Designing a minibinder against a NIPSNAP domain-containing protein

The target is a NIPSNAP domain-containing protein from Chloroflexota.

Target sequence: MDQMRSYTINKGMMDSWIKLFESGIKPAHEAVGMPVVATWVNADHNQFIWVRRFPDGADVPAKESEFRESEGFKSLGTQPGDHIAKMDVQNLEQGKLAA

Starting binder sequence: GYEGWSEDEQGVKAINLLAEIREILENGGDLEEVKEKFKEVIELLKLLVKKYPDKKKVVEEFEEAIKEYADKDREKLLELAEEIKHFLFMLFGI

Predicted complex (target, then binder):
């Protein structure tokens, strides 16, 4: 199962957010088996959109709890809250694209 | 109610309610609307900390602070909304 997350980023903080995402958030997700599969920034440069992947058959709430208990997550401290203004989250079913 | 929601859904809702509160306060909006939204935030926080007895007291302190400033101090309410946001992101965010 893939999960799309769209974050409105505080004005002037997108570049700092991307650095935090690459150096901390992405590696923290990889460490618990929830890899980041895609990222985007919208044309207005104020929304960061990304997708994380859960293992096949995972208990999604349990994996999310495992991530929040991880050292990678805890090491982020106040930094995510410093950047993120609001959040939108959608769980995604895998689509089959025509060959 | 929020009891059937996952922890992630509860946390996301709380963050977005805090964003709405900040916007109302910054624009000189209605403190009764702010008070109602803080009640929802506290409901969500209480659900989120159910399994963390050491965090229940922190949520009670937020609730008491909200009651103290609800009708009189927009700047203190803004500071409190930011403090609750950081609490959420340290425990339940991303």
């Amino acid at each position: 199962m893939d999960q799309m997350r769209s974050y409105t980023i505080n004005k002037g903080m997108m570049d700092s957010w991307i650095k935090l995402f690459e150096s901390g958030i992405k590696p923290a997700h990889e460490a618990v088996g929830m890899p980041v599969v895609a990222t985007w920034v919208n044309a207005d440069h104020n929304q960061f959109i990304w997708v994380r992947r859960f293992p096949d058959g995972a208990d999604v709430p349990a994996k999310e709890s495992e991530f929040r208990e991880s050292e990678g997550f805890k090491s982020l401290g106040t930094q995510p809250g410093d950047h993120i203004a609001k959040m939108d989250v959608q769980n995604l079913e895998q689509g089959k694209l025509a060959a | 109610g929020y009891e059937g929601w996952s922890e992630d859904e509860q946390g996301v809702k709380a963050i977005n309610l805090l964003a709405e509160i900040r916007e109302i306060l910054e624009n000189g909006g209605d403190l009764e609307e702010v008070k109602e939204k803080f009640k929802e935030v506290i409901e969500l926080l209480k659900l989120l900390v159910k399994k963390y007895p050491d965090k229940k007291k922190v949520v009670e302190e937020f609730e008491e602070a909200i009651k103290e400033y609800a009708d009189k101090d927009r700047e203190k309410l803004l500071e409190l909304a930011e403090e609750i946001k950081h609490f959420l992101f340290m425990l339940f965010g991303i």

Every structure here is modeled, and every outcome is a prediction drawn from the modeled interface, not a measurement.

What does K85A+F92E+I94M do to the starting binder? Its Lys85 hydrogen-bonds to the target backbone at Gly81 and Ile84, its Phe92 backbone bonds to target Arg68, and its terminal Ile94 sits among target Ile25, Trp50, Phe67, Phe73 and Pro80.

The step brings a large predicted loss. Met94 still finds hydrophobic partners, but Ala85 has no steady contact and Glu92 only grazes Arg68, forming no salt bridge. Removing the lysine's hydrogen bonds is probably part of the cost.

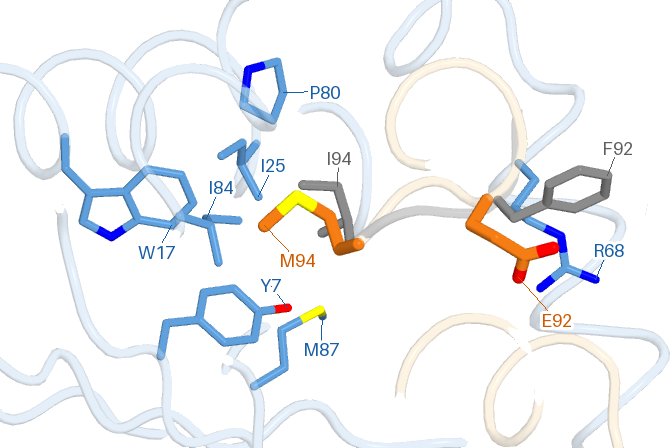
I94M and F92E near target Tyr7, Ile25, Arg68 and Pro80, with old side chains gray, new ones orange and target residues blue. Dashes in these pictures mark polar contacts in a single prediction; only those that persist from model to model count as bonds in the text.

How does A19L+L91D fare? Ala19, in the binder's first helix, rests against target Lys86, while Leu91, in its fourth, only brushes target Arg68 and Phe73.

The predicted loss is large. The variant cannot be placed reliably on the target, so contacts offer no explanation. Leucine may crowd a tight spot, or aspartate may unsettle the fourth helix.

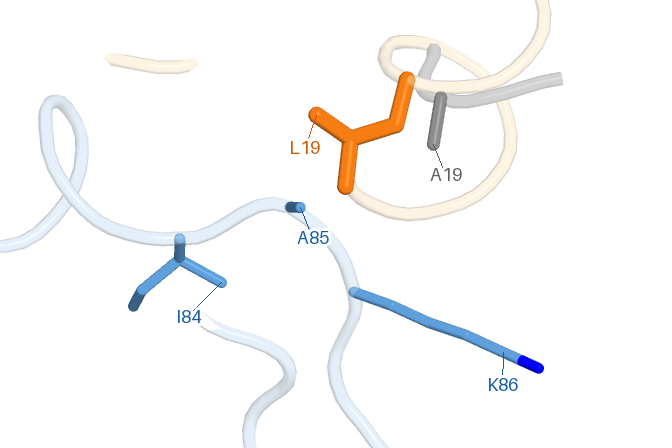
A19L beside target Ile84, Ala85 and Lys86.

What follows from I15L+K51Q+F92Y? Ile15 in the first helix touches target Met87, Lys51 lies in a binder loop without steady contact, and the Phe92 backbone bonds to target Arg68.

A large predicted loss follows. Leu15 reaches target Lys86 as well as Met87, Tyr92 leans on Arg68 without the hydrogen bond, and binder Ile94 leaves target Phe67. Even these conservative substitutions may shift the binder's tail.

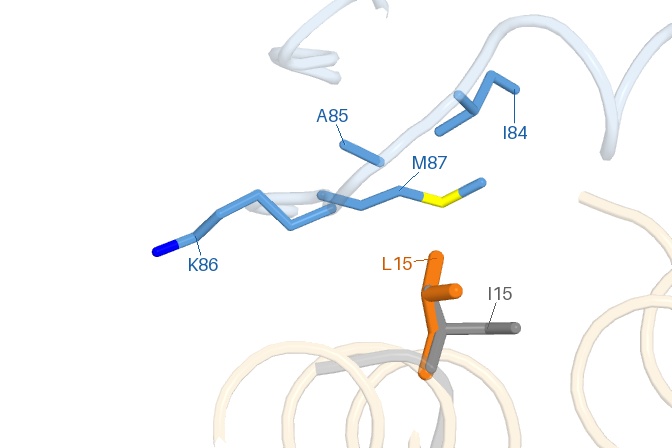
I15L beside target Lys86 and Met87.

What about I15V+I94P? Binder Ile15 meets target Met87, and Ile94 occupies the target's hydrophobic pocket around Ile25, bonding through its backbone to target Arg5 and Arg52.

This is a predicted gain, and the variant becomes the parent sequence. Val15 keeps the Met87 contact. Pro94 nestles against target Tyr7, Ile25, Phe73, Leu76 and Pro80 and retains the Arg52 bond, while binder Phe92 now reaches Met87. Proline may steady the tail, or the smaller valine may let the helices settle closer.

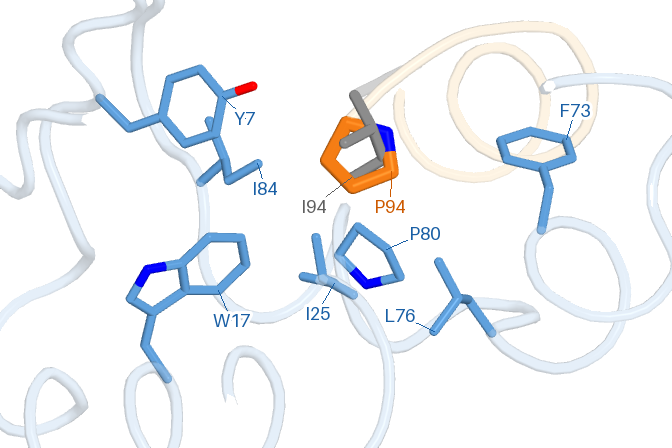
I94P among target Tyr7, Ile25, Phe73, Leu76 and Pro80.

Where does D54E+F89L+P94I lead? Asp54 in the third helix has no steady partner, Phe89 in the fourth covers target Pro80, Gly81, Ile84 and Met87, and Pro94 sits in the pocket.

Predicted binding is essentially unchanged, and the parent sequence stays. Glu54 finds no partner, Leu89 keeps all but Met87, and Ile94 recovers its earlier hydrophobic contacts. Binder Met90 also meets target Gly77 and Thr78. Both interface sites seem to tolerate these hydrophobic replacements, although opposing effects could be canceling.

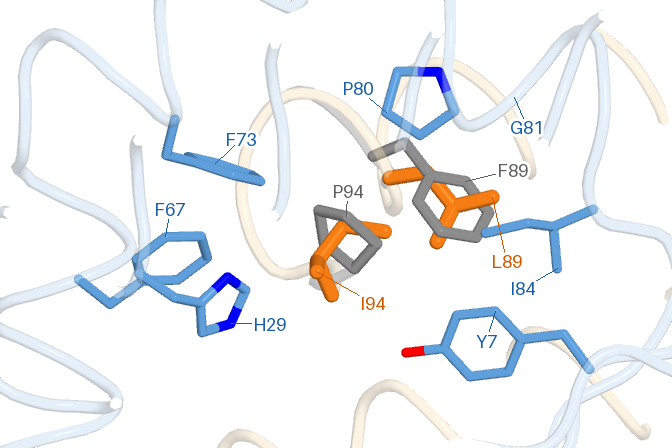
P94I and F89L near target Phe67, Phe73, Pro80 and Ile84.

What is the effect of D8W+F92A+G93I? Asp8 in the first helix forms a salt bridge with target Arg5, Phe92 touches target Met87, and Gly93 in the tail skims target Phe67, Arg68 and Phe73.

The result is a large predicted loss. Trp8 trades the salt bridge for contact with target Val89 and Asn91, and Ile93 takes over Met87 while Ala92 touches little. Binder Pro94 loses target Ile25 and Pro80, suggesting that the tail is pulled partly out of its pocket.

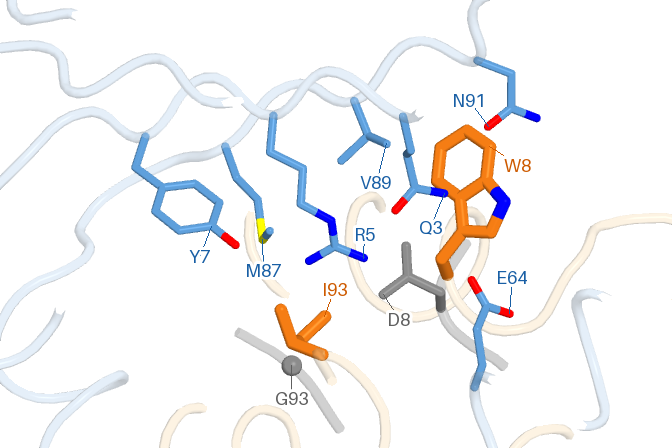
D8W and G93I near target Arg5, Met87, Val89 and Asn91.

How does E82F+F92M compare with the parent sequence? In the binder's fourth helix, Glu82 grazes target Gly81 and Phe92 lies against target Met87.

It gives a predicted loss. Phe82 finds no steady partner, Met92 rests on target Arg68 instead, and binder Pro94 loses its bond to target Arg52. The ring added at 82 apparently cannot make up for the one removed near the tail.

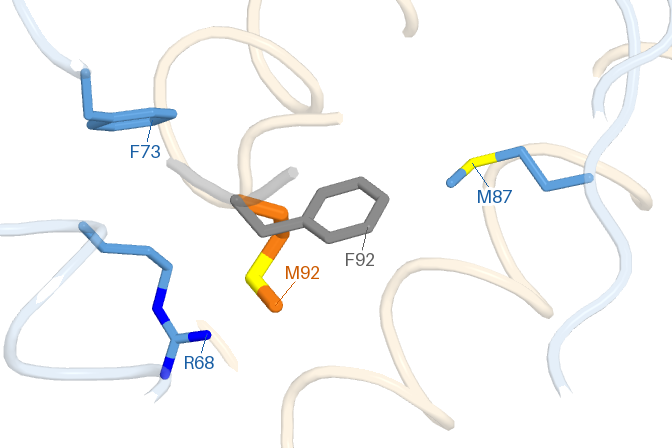
F92M near target Arg68, Phe73 and Met87.

What happens with S6K+H86Y+F92Q? Binder Ser6, in a loop, brushes target Pro61 and Glu64. His86 in the fourth helix touches target Gly81 and hydrogen-bonds to target Asp82, and Phe92 meets target Met87.

Together they produce a large predicted loss. Tyr86 keeps the histidine's partners and adds target Thr78, but Lys6 has none and Gln92 offers only a backbone bond to target Arg68. Lost hydrophobic contact at 92 may outweigh anything tyrosine adds.

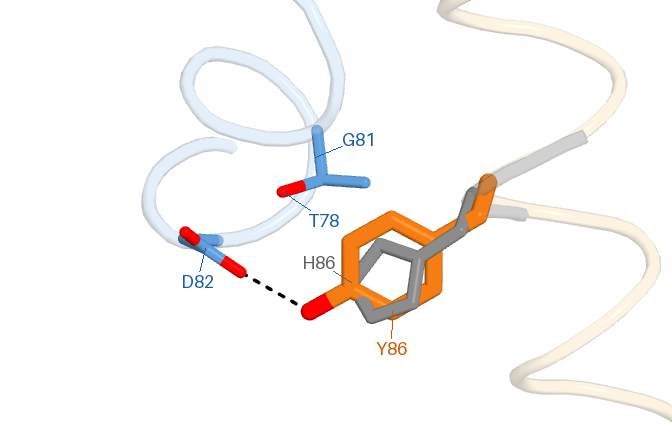
H86Y beside target Thr78, Gly81 and Asp82.

And A19S+G93N+P94V? Binder Ala19 rests on target Lys86, Gly93 makes only glancing contacts, and Pro94 touches the target pocket at Tyr7, Ile25, Phe73, Leu76 and Pro80.

Here there is a predicted loss. Ser19 keeps Lys86, and Asn93 engages nothing firmly. Val94 makes backbone bonds to target Arg5 and Tyr7 but no longer packs against Tyr7 or Leu76. The glycine and proline pair may suit the tail's shape better.

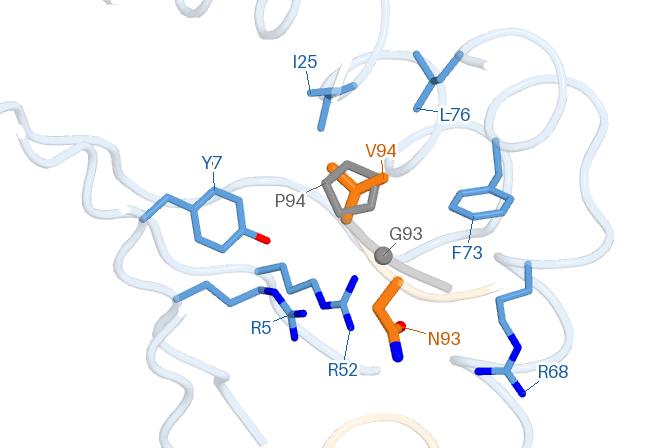
P94V and G93N near target Arg5, Tyr7, Ile25 and Phe73.

What comes of G11Q+E82Q+H86N? Gly11 in the first helix has no steady contact, Glu82 skims target Gly81, and His86 touches Gly81 and bonds to target Asp82.

The step yields a large predicted gain and supplies the new parent sequence. Gln11 reaches target Met87, Gln82 hydrogen-bonds to the Gly81 backbone, and Asn86 rests on target Thr78. Binder Asp8 exchanges its salt bridge with target Arg5 for contacts with target Gln3 and Val89. Covering more of Met87 and removing a negative charge near Asp82 could both help, though the three substitutions cannot be separated.

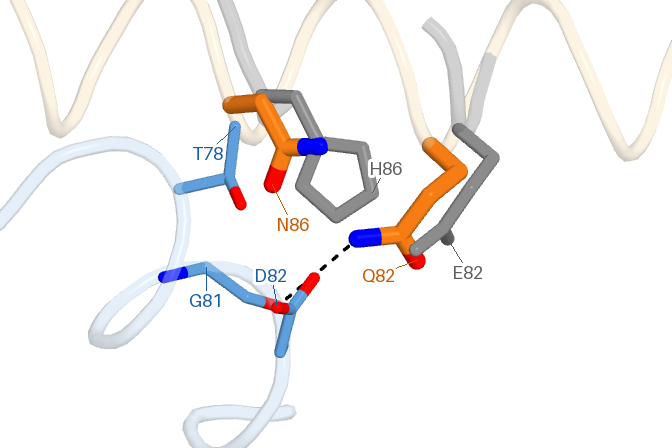
H86N and E82Q beside target Thr78, Gly81 and Asp82.

How does this parent sequence respond to F89L+L91Y+G93M? Its Phe89 covers target Pro80, Gly81, Ile84 and Met87, while its Leu91 and Gly93 lie loosely near target Phe73.

It suffers a large predicted loss. Leu89 keeps the same partners, Tyr91 stays peripheral and Met93 reaches target Phe67, but binder Gln11 leaves Met87 and Asp8 leaves target Val89. Extra bulk near the tail may tilt the first helix away.

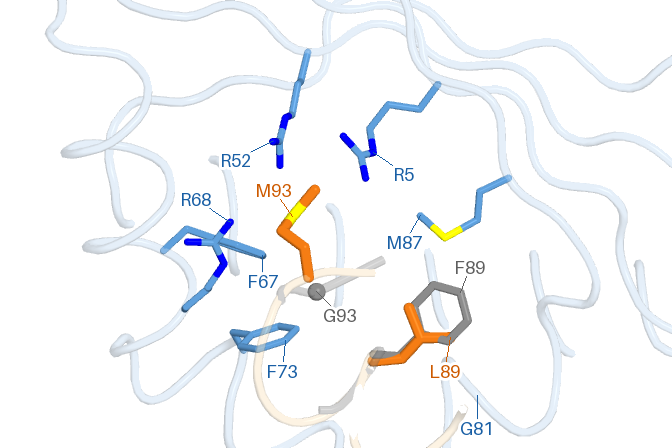
F89L and G93M near target Phe67, Phe73, Gly81 and Met87.

What does A19V+K85Y+F89H do? Binder Ala19 touches target Lys86, Lys85 bonds to the target backbone at Gly81 and Ile84, and Phe89 covers the adjoining hydrophobic patch.

A large loss is predicted, and no dependable binding arrangement emerges. With no contacts to read, one can only infer that tyrosine fails to replace the lysine's bonds or that histidine is too polar for the patch.

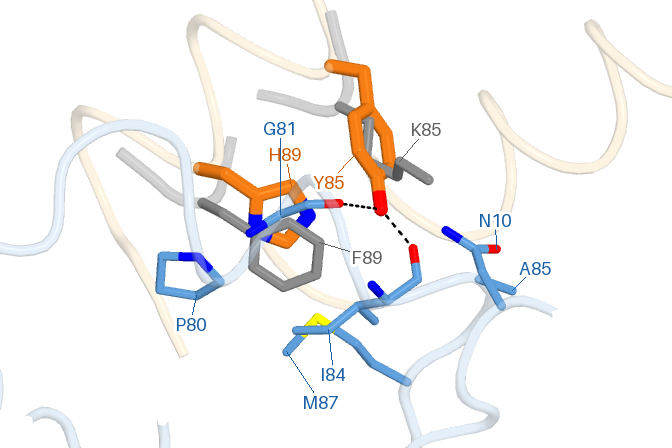
F89H and K85Y near target Pro80, Gly81, Ile84 and Met87.

How about N16H+F92Y+P94M? Asn16 in the first helix bonds to the backbone of target Met87, Phe92 now both touches and bonds to target Arg68, and Pro94 contacts target Ile25, Leu76 and Pro80.

The answer is a large predicted loss. His16 preserves its bond and Met94 occupies the pocket, but Tyr92 only grazes Arg68, and binder Glu7 loses its salt bridge to that residue. A looser hold around Arg68 is a plausible cause.

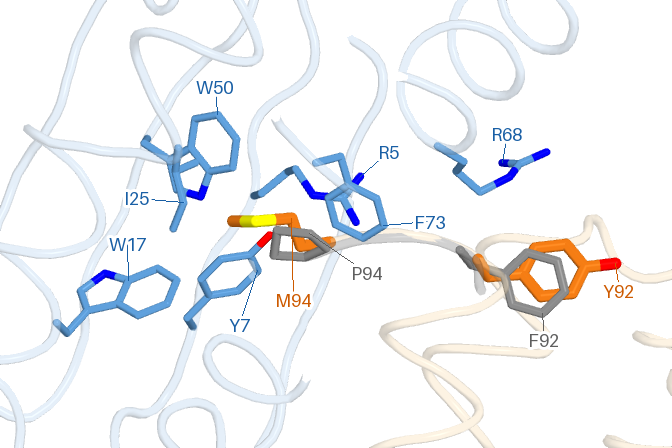
P94M and F92Y near target Tyr7, Trp17, Ile25 and Arg68.

What results from E7A+F89I+L91F? Glu7 in the first helix pairs with target Arg68 while lying near the like-charged target Glu64. Binder Phe89 covers the patch that includes target Met87, and Leu91 is peripheral.

These substitutions bring a large predicted loss. Ala7 has no steady contact, Phe91 adds little, and both Ile89 and binder Gln11 miss Met87. Any relief of charge repulsion seems too small to repay the lost salt bridge and packing.

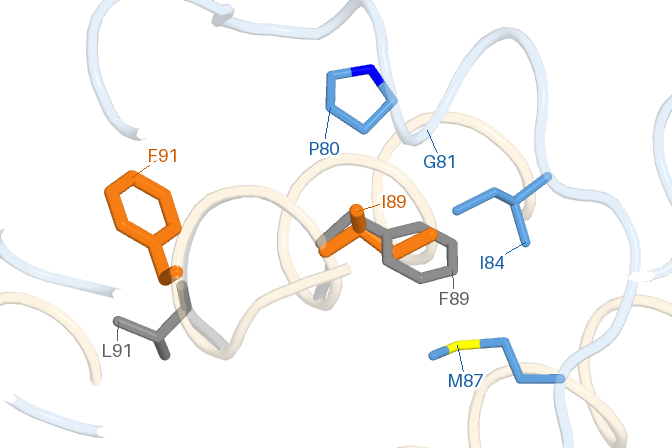
F89I and L91F with target Pro80, Gly81, Ile84 and Met87.

Where does F89E+G93D+P94V take the design? Binder Phe89 lies on the patch around target Ile84, Gly93 brushes target Arg5 and Phe73, and Pro94 holds the pocket with backbone bonds to target Arg5 and Tyr7.

The predicted loss is large, and the binder's placement is too uncertain to give contacts. Burying glutamate against a hydrophobic surface is a likely penalty, since its charge must give up surrounding water.

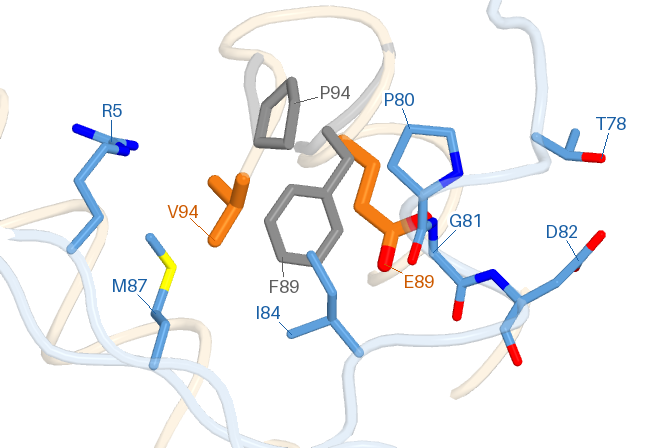
P94V and F89E, laid onto the parent sequence's pose, near target Arg5, Pro80, Ile84 and Met87.

What changes with F89L+F92S+P94H? Binder Phe89 spans target Pro80, Gly81, Ile84 and Met87, Phe92 engages target Arg68, and Pro94 meets target Ile25, Leu76 and Pro80.

The step ends in a predicted loss. Leu89 keeps only Ile84, Ser92 makes glancing contacts, and His94 touches target Phe73 and Pro80 without the proline's backbone bonds. Binder Glu7 also loses its salt bridge. Smaller or more polar side chains probably cover this surface less well.

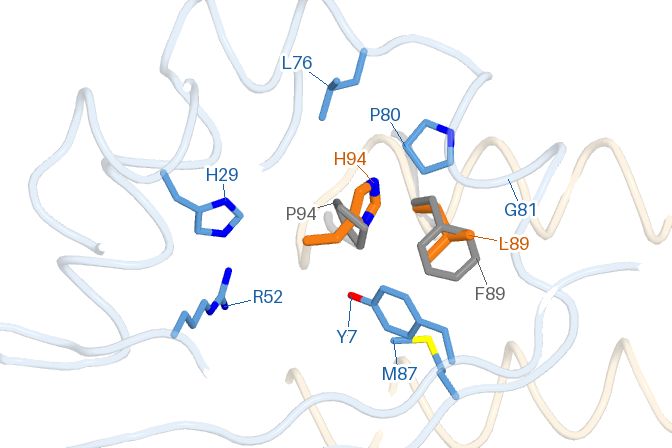
P94H and F89L near target Tyr7, Leu76, Pro80 and Met87.

How does Q82L+M90R turn out? In the binder's fourth helix, Gln82 bonds to the backbone of target Gly81, and Met90 lies across target Gly77 and Thr78.

It registers a predicted loss. Leu82 cannot make the side-chain hydrogen bond, and Arg90 keeps Gly77 but not Thr78. Either missing contact could account for the change.

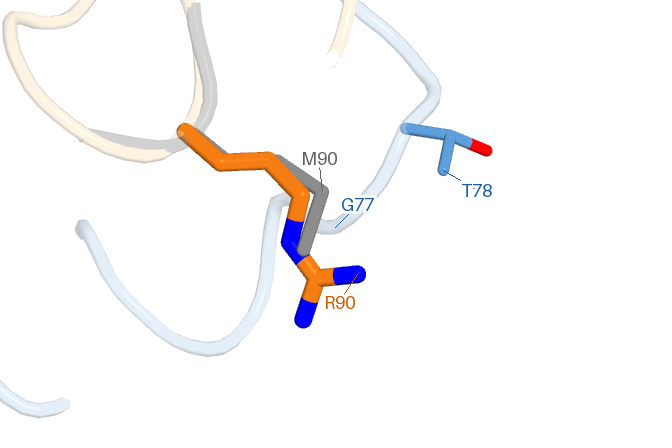
M90R beside target Gly77 and Thr78.

The best design overall carries G11Q+I15V+E82Q+H86N+I94P. It shows a large predicted gain over the start, and its interface is modeled with confidence.

Final binder sequence: GYEGWSEDEQQVKAVNLLAEIREILENGGDLEEVKEKFKEVIELLKLLVKKYPDKKKVVEEFEEAIKEYADKDREKLLELAQEIKNFLFMLFGP

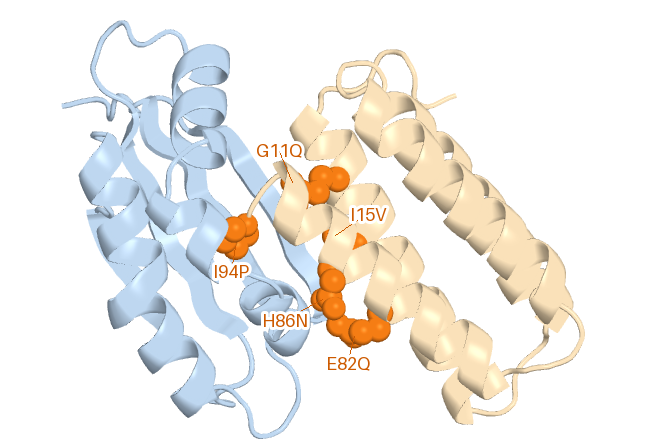
The whole final complex, with the target pale blue, the binder pale orange and side chains that differ from the start as orange spheres.

The predictions favor a binder that grips this target with two helices and a short tail, although every step combines substitutions, so single-position preferences remain inferences. On the first helix, they favor Gln11 and the compact, hydrophobic Val12 and Val15 around target Met87, with Asn16 bonding to its backbone. A small Ala19 fits against target Lys86, an acidic Glu7 pairs with target Arg68, and Asp8 bonds to target Gln3.

On the fourth helix, they favor hydrogen-bond donors, Gln82 and Lys85, facing the target backbone around Gly81, with a small polar Asn86 and a nonpolar Met90 against target Thr78. Binder position 89 suits a hydrophobic side chain, preferably phenylalanine, though leucine is tolerated in one combination. Phe92 lies against target Arg68, and the Gly93 and Pro94 tail enters the target pocket around Ile25, where isoleucine also appears workable.

The predictions argue against polar or charged side chains at binder position 89, against giving up the bonds of Lys85, and against replacing Ala19, Phe92 or Gly93, since every step that does so comes with a predicted loss.